Shaping a minibinder against a bacterial sigma factor

The starting design is a 68-residue minibinder with three helices, and the calculation cannot say with confidence how it sits on its target. That target is a bacterial RNA polymerase sigma-24 subunit of the ECF subfamily, possibly just one domain of it.

Starting binder: MSDEELKLEAFIEVGKAGDAGENPAEDERYLRYIDRLIEILESLPEQTDDVRQALRFLRTKKRKIEAR

Target: MRFFKHSANTPEQFLLQLWQHNQGAISRTLLASEADPAARQDLKQDIFLALHQSAARIQAAEMPRAYLFRIVHNVTVDHIARASRQQWRSLEEEDQQHFVQDCPSTDVDEQQQSQQLMHAVRRLSPANRQVILLAMEDLDAPEIAEILQINQGTVRVRLNRAKTELLELMQNGR

Predicted starting complex, target first:
């Protein structure tokens, strides 16, 4: 029955196609959420497992892409919350005690600037990070509202709050 | 190569799926993502040195992707 295969996908085949179409966005969310490459790979596998468990619901959803992003961001938020509770994440304080004055004002350069921006994004509260990350993707306000389960008008308010926090973290970014 | 961050993102995706190449549709979506991030940074109430530096980085990153 191979000649009819391309007309209907199993939930798993549909999910793989949706994943492949959105893998850049998922990767950007991972980069913003976790600085360690090995931990990013583990988080990516956790995300894929969660998506796989919901494959039939994603395929049946009115907005499968929005449903996918809802799962991606929920798993990421849970990951960040677990990391914060483990206390070894207060190694940032150890880093800060590693003499922040080792941060000389060199004319450096684009790589340091990229790291500072991503560092600030990673330090956003989970809710503010979520709305910032969604606003950076090719999603409109109705889609973001559906993902976050909030009113469209609330999207703008939350985004403005997230921008304020981002600015504060960039000013204090070390 | 100053687009090392873009390659890191692609590496994560390719390593999992076995896909080795660039995806032109994904590159275009990534360019829109960079544009939206630039818009967010430009809309911040203060244009501090750190914000301006991040904007320079993102604009450079955008140009390099467009040149590919």
């Amino acid at each position: 029955m191979r000649f009819f295969k391309h007309s209907a996908n199993t939930p798993e085949q549909f999910l793989l196609q949706l994943w492949q179409h959105n893998q850049g966005a998922i990767s950007r969310t991972l980069l913003a959420s976790e600085a360690d490459p090995a931990a990013r790979q583990d988080l990516k596998q956790d995300i894929f497992l969660a998506l796989h468990q919901s494959a039939a619901r994603i395929q049946a959803a009115e907005m499968p892409r929005a449903y996918l992003f809802r799962i991606v961001h929920n798993v990421t938020v849970d990951h960040i919350a677990r990391a914060s509770r483990q206390q070894w994440r207060s190694l940032e304080e150890e880093d800060q005690q590693h003499f922040v004055q080792d941060c000389p004002s060199t004319d450096v350069d684009e790589q340091q600037q990229s790291q500072q921006l991503m560092h600030a994004v990673r330090r956003l509260s989970p809710a503010n990070r979520q709305v910032i990350l969604l606003a950076m993707e090719d999603l409109d306000a109705p889609e973001i509202a559906e993902i976050l389960q909030i009113n469209q008008g609330t999207v703008r308010v939350r985004l403005n709050r997230a921008k304020t926090e981002l600015l504060e973290l960039m000013q204090n970014g070390r | 190569m100053s687009d090392e961050e873009l390659k890191l993102e692609a590496f994560i995706e390719v390593g999992k799926a076995g896909d080795a190449g660039e995806n032109p549709a994904e590159d275009e979506r990534y360019l829109r993502y960079i544009d939206r991030l630039i818009e967010i940074l430009e809309s911040l109430p203060e244009q501090t040195d750190d914000v301006r530096q991040a904007l320079r980085f993102l604009r450079t990153k955008k140009r390099k992707i467009e040149a590919r």

Every structure and every effect on binding described here is computed, not measured. Each variant makes one swap in the binder and is compared with the best design so far.

What happens with E13M, which replaces a glutamate in the binder's first helix with methionine?

Result: The variant ranks worse than the starting design. The swap trades a negative charge for a flexible nonpolar chain, but neither design has a dependable placement on the target, so contacts cannot explain the difference.

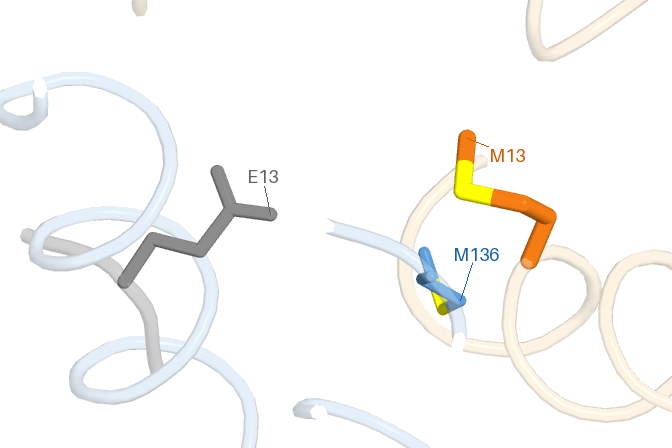
Binder swap E13M near target M136, with the old side chain in gray, the new one in orange and the target in blue. In every panel, a dashed line is a polar contact in that particular model; the discussion ignores those that don't recur across predictions.

How does I40W, a change from isoleucine to tryptophan in the second helix, fare?

Result: It underperforms in silico. Tryptophan offers a much larger surface for packing and needs more room to use it. With the binder's position uncertain before and after, the cause remains open.

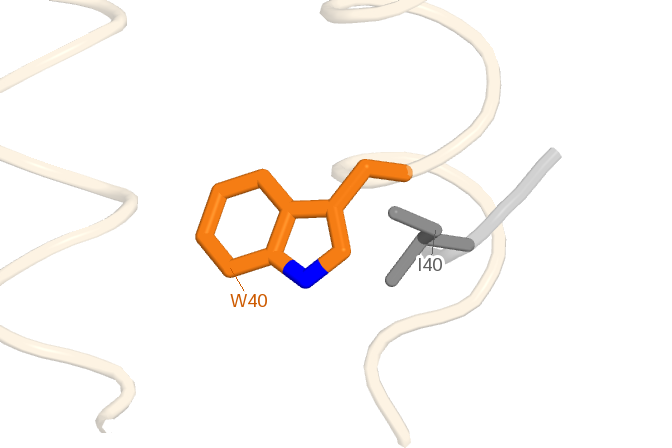
Binder swap I40W, with no target residue near enough to draw.

What does E9L do by putting leucine in place of another first-helix glutamate?

Result: The predicted effect is negative. As at position 13, exchanging an acid for a hydrophobic side chain leaves the binder without a well-defined place on the target, and there are no reliable contacts to interpret.

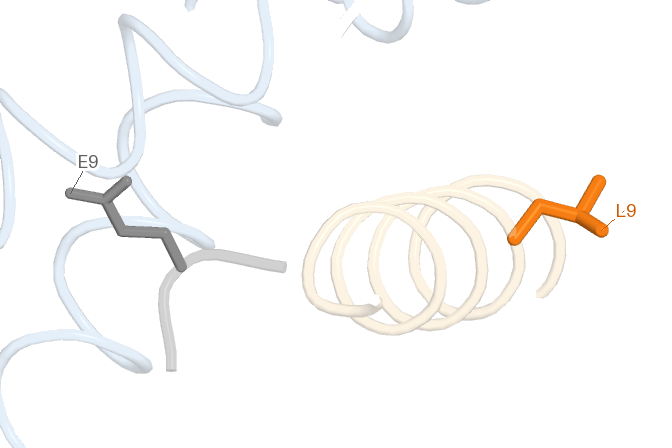
Binder swap E9L, with no target residue in close range.

How does the design respond to V51A, which trims a valine in the third helix to alanine?

Result: The calculation disfavors it. Alanine generally suits a helix better than valine does, though it has less surface to bury. The complex is still too uncertain to show whether that lost surface is responsible.

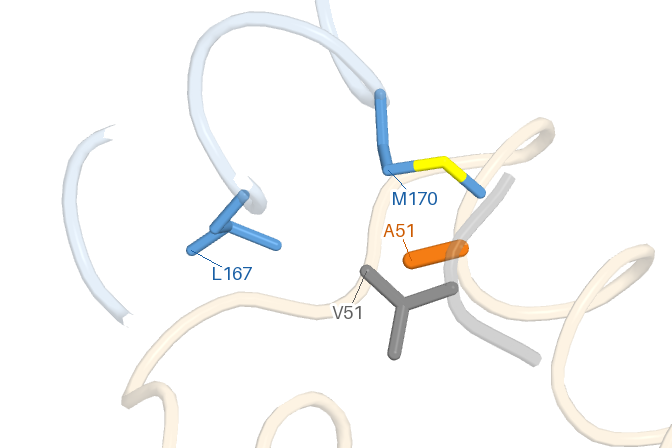
Binder swap V51A with target L167 and M170.

What is the effect of L44K, which turns a loop leucine into lysine?

Result: Predicted binding is weaker, and the starting design remains the best design so far. The swap puts a positive charge where there was a nonpolar side chain, between the second and third helices. Again, neither model offers contacts firm enough to supply a reason.

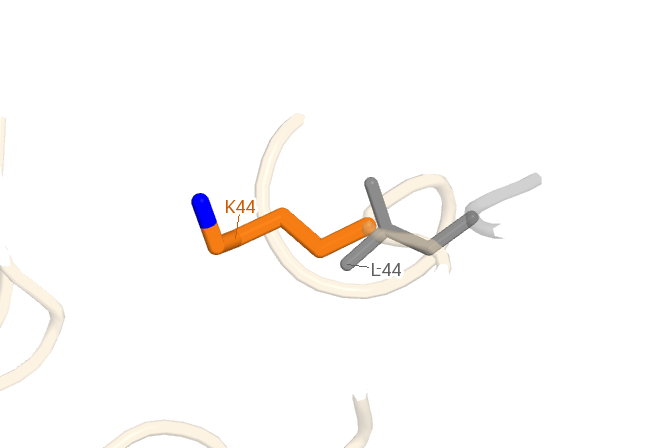
Binder swap L44K, with no target residue close enough to show.

What about L37V, which shortens a leucine in the second helix to valine?

Result: This variant outperforms the starting design in silico and becomes the best design so far. The binder now takes a defined position, with its V37 resting against target M136. Valine's compact, nonpolar side chain suits a methionine neighbor, and its shorter reach may let the helix settle closer. That is an inference, since there is no reliable view of the leucine for comparison.

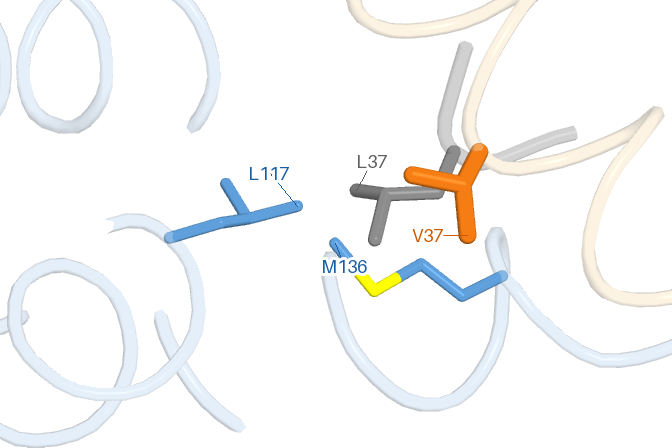
Binder swap L37V with target L117 and M136.

With V37 in place, how does S43V, serine to valine at the end of the second helix, compare?

Result: It ranks far worse. Binder S43 forms a hydrogen bond with target K163, whereas the valine variant can no longer be placed with confidence. Valine has no hydroxyl to accept a bond from lysine, and it adds a branch close to the backbone. Either change could contribute, and the serine stays.

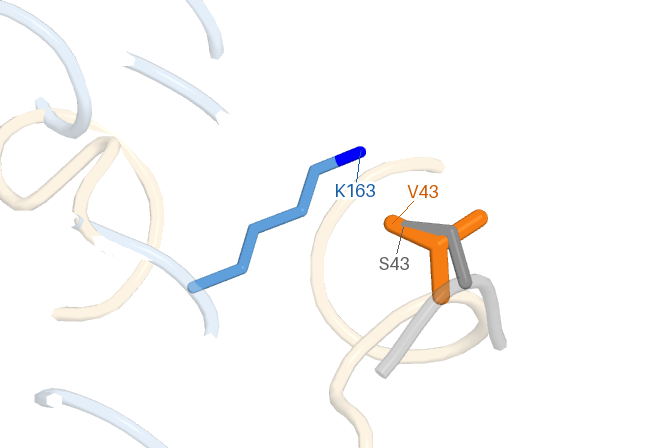
Binder swap S43V beside target K163.

What follows from Y33F, which removes the hydroxyl from a tyrosine in the second helix?

Result: Predicted binding is stronger, and Y33F is carried forward with L37V. Binder Y33 lies against target R28, M136 and E137, and F33 keeps the contacts with R28 and M136. The binder also shifts, so that its F11 gains packing against target R28, L133 and M136 while its L44 leaves target L167. A plain aromatic ring suits both methionine and the long side chain of arginine. The benefit may come from this local fit or from the way the shift brings binder F11 further into the interface.

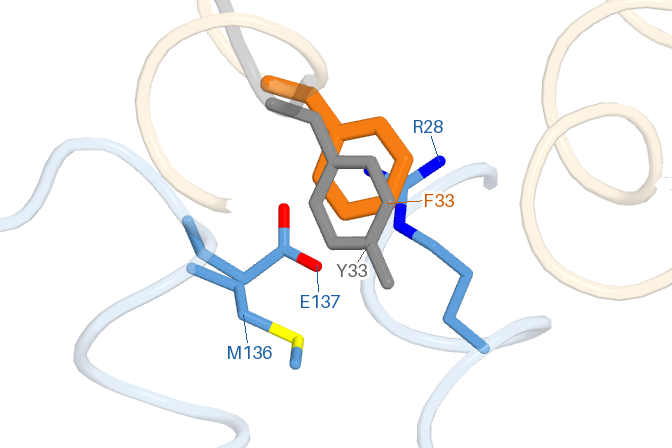
Binder swap Y33F among target R28, M136 and E137.

How does I12R, an arginine for an isoleucine in the first helix, affect this design?

Result: The variant is disfavored by the calculation and is set aside. Binder I12 only grazes target R28, and R12 finds no consistent partner. The binder moves again: its L44 regains target L167, but its F11 loses target R28, M118 and L133. This partly reverses the previous shift and suggests that the F11 packing is worth more than the L44 contact. A residue with little contact of its own can still influence how its neighbor sits.

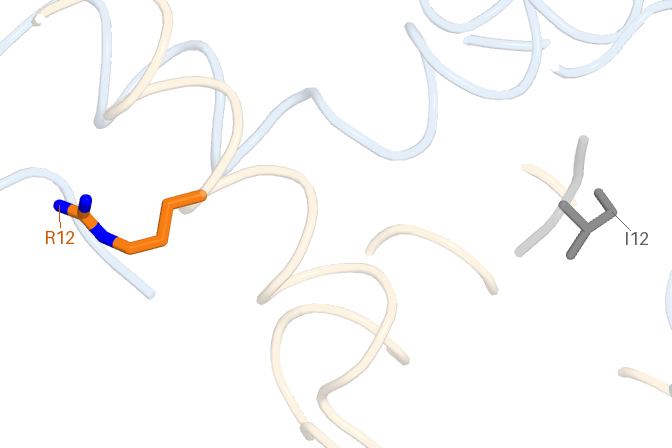
Binder swap I12R, with no target residue within drawing distance.

What happens when K7S replaces a loop lysine just before the first helix with serine?

Result: The predicted effect is positive, and the best design so far now carries K7S, Y33F and L37V. Binder K7 packs against target Q115 but holds its positive charge close to target R122. S7 merely brushes target S114, Q115 and M118. Since serine makes so little contact, relief from charge repulsion is a likely source of the gain.

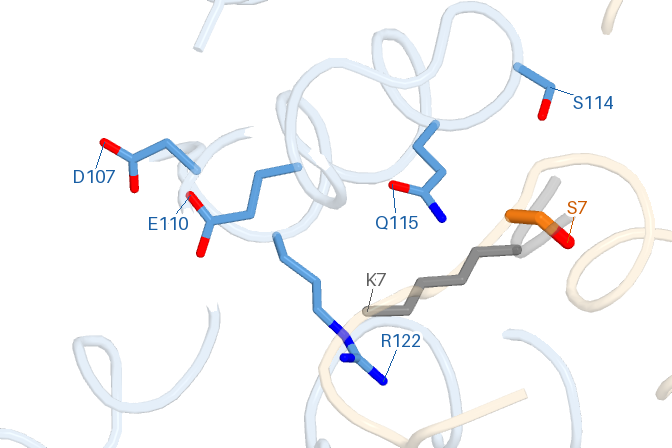
Binder swap K7S with target D107, E110, S114, Q115 and R122.

What does a negative charge at the same position, S7E, do?

Result: It underperforms the serine in silico. Binder E7 replaces the light contacts of S7 with a salt bridge to target R122, but neighboring binder L6 loses its packing against target L31, M118 and R122. The new ion pair apparently does not repay that loss. Small, neutral serine ranks above both of the longer, charged residues tried here, so it is kept.

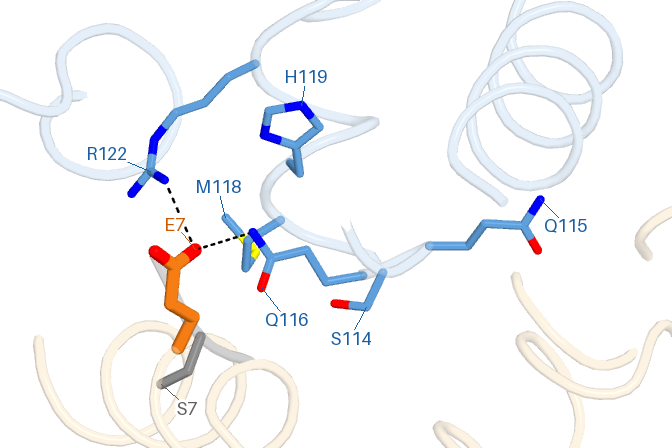
Binder swap S7E with target S114, Q115, Q116, M118, H119 and R122.

How does L6F, which changes that neighboring loop leucine to phenylalanine, turn out?

Result: The variant ranks worse. Binder L6 reaches target L31, M118 and R122, while F6 retains only R122. Elsewhere, binder D50 gains a salt bridge with target R174, which evidently does not compensate. Both side chains are hydrophobic, so the preference is probably one of shape, with leucine fitting where a broad, flat ring does not.

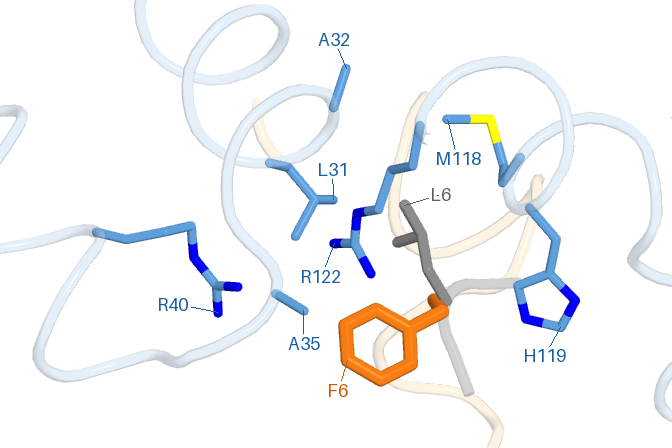
Binder swap L6F with nearby target residues including L31, M118 and R122.

What comes of D19L, which exchanges an aspartate in the first helix for leucine?

Result: Predicted binding weakens. Binder D19 forms a salt bridge with target R28, whereas L19 makes only glancing contact with target Q20. Leucine cannot balance the arginine's charge and finds little to pack against, which plausibly accounts for the drop. The aspartate is retained.

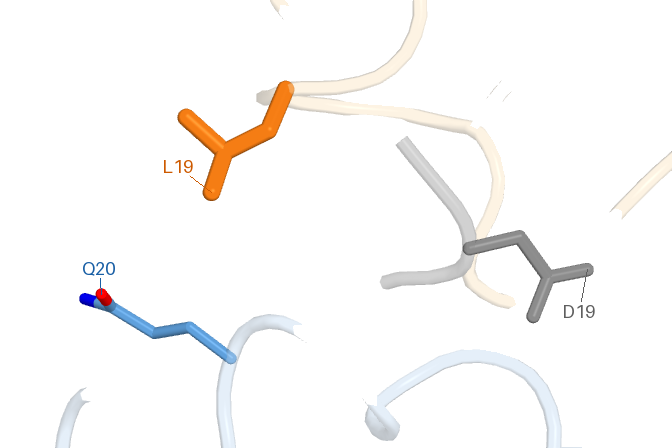
Binder swap D19L near target Q20.

How does R36W, arginine to tryptophan in the second helix, compare with the best design so far?

Result: The calculation strongly disfavors it. Binder R36 lies along target M136 and forms hydrogen bonds to the backbone of target E137 and L139. With tryptophan, no dependable arrangement of the complex emerges. Arginine combines a flexible stem for packing with a tip rich in hydrogen-bond donors, and a rigid indole ring probably cannot fill both roles here.

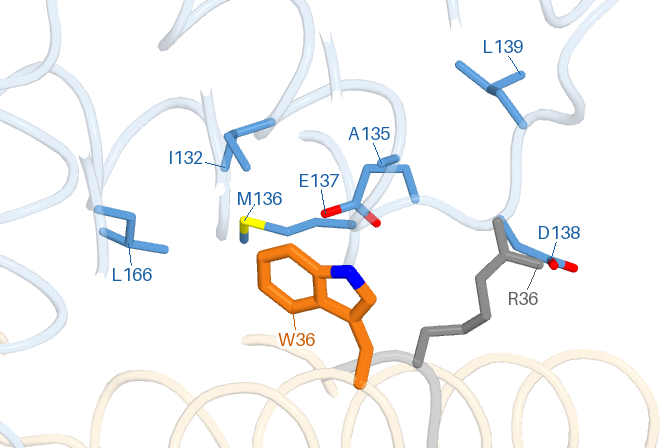
Binder swap R36W with nearby target residues including M136, E137, D138 and L139.

What does F33P do by placing proline in the second helix?

Result: The predicted effect is large and negative, so F33 stays. The phenylalanine rests against target R28 and M136, while the proline variant has no clear position on the target. Proline removes the aromatic ring and also lacks the backbone NH used in helical hydrogen bonding. Lost packing and a distorted helix are both plausible causes, and this swap cannot separate them.

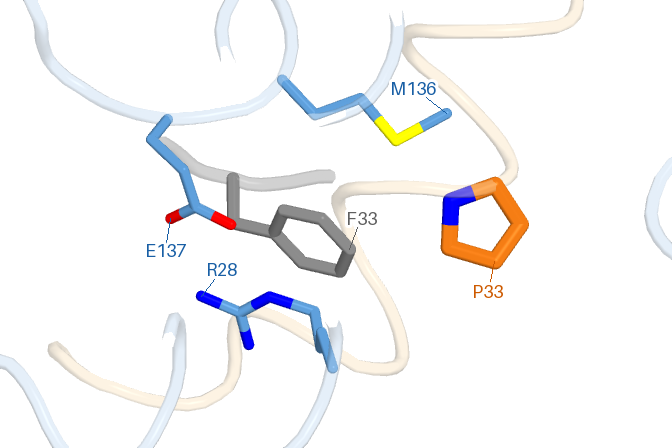
Binder swap F33P with target R28, M136 and E137.

The best design overall carries K7S, Y33F and L37V. It ranks far better than the starting design, and its interface is predicted with confidence.

Final binder: MSDEELSLEAFIEVGKAGDAGENPAEDERYLRFIDRVIEILESLPEQTDDVRQALRFLRTKKRKIEAR

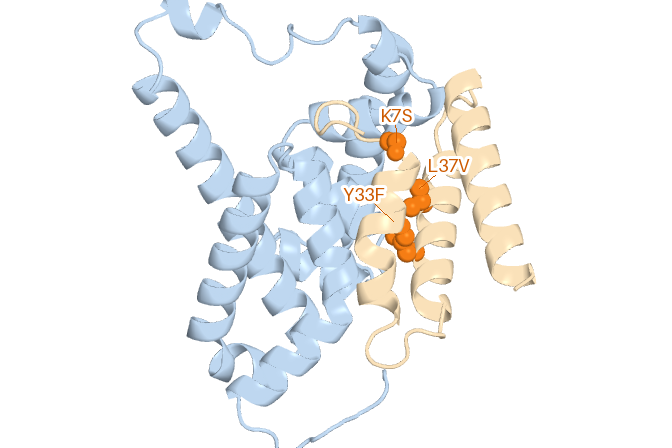
The whole final complex, with the target in pale blue, the binder in pale orange and the side chains changed by K7S, Y33F and L37V as orange spheres.

Against this target, the predictions favor a largely nonpolar face built around target M136, which meets binder F11, F33, V37, I40 and R36. Valine is preferred to leucine at binder position 37, and phenylalanine to tyrosine or proline at 33. Binder L6, L8 and V14 extend the packing across target L31, L117 and M118, with leucine preferred to phenylalanine at 6. Binder I40, L44 and V51 all touch the target in the final model, but their swaps were tested only before the binder had a defined position, so they say little about this interface.

Around that face, the predictions favor matched polar partners: an aspartate at binder position 19 for target R28, an arginine at 36 for the backbone of target E137 and L139, and a serine at 43 for target K163. Binder R29, R32 and E46 add modelled polar links to target H21, D138 and Q171, respectively, though no variant tests them. At binder position 7, near target R122, a small neutral side chain ranks best of those tried.

The calculation argues against replacing the tested polar partners with hydrophobic residues, putting proline into the second helix at position 33, and introducing charges that pull binder L6 or F11 off the target. Even a new salt bridge is not favored here when it comes at the cost of hydrophobic packing.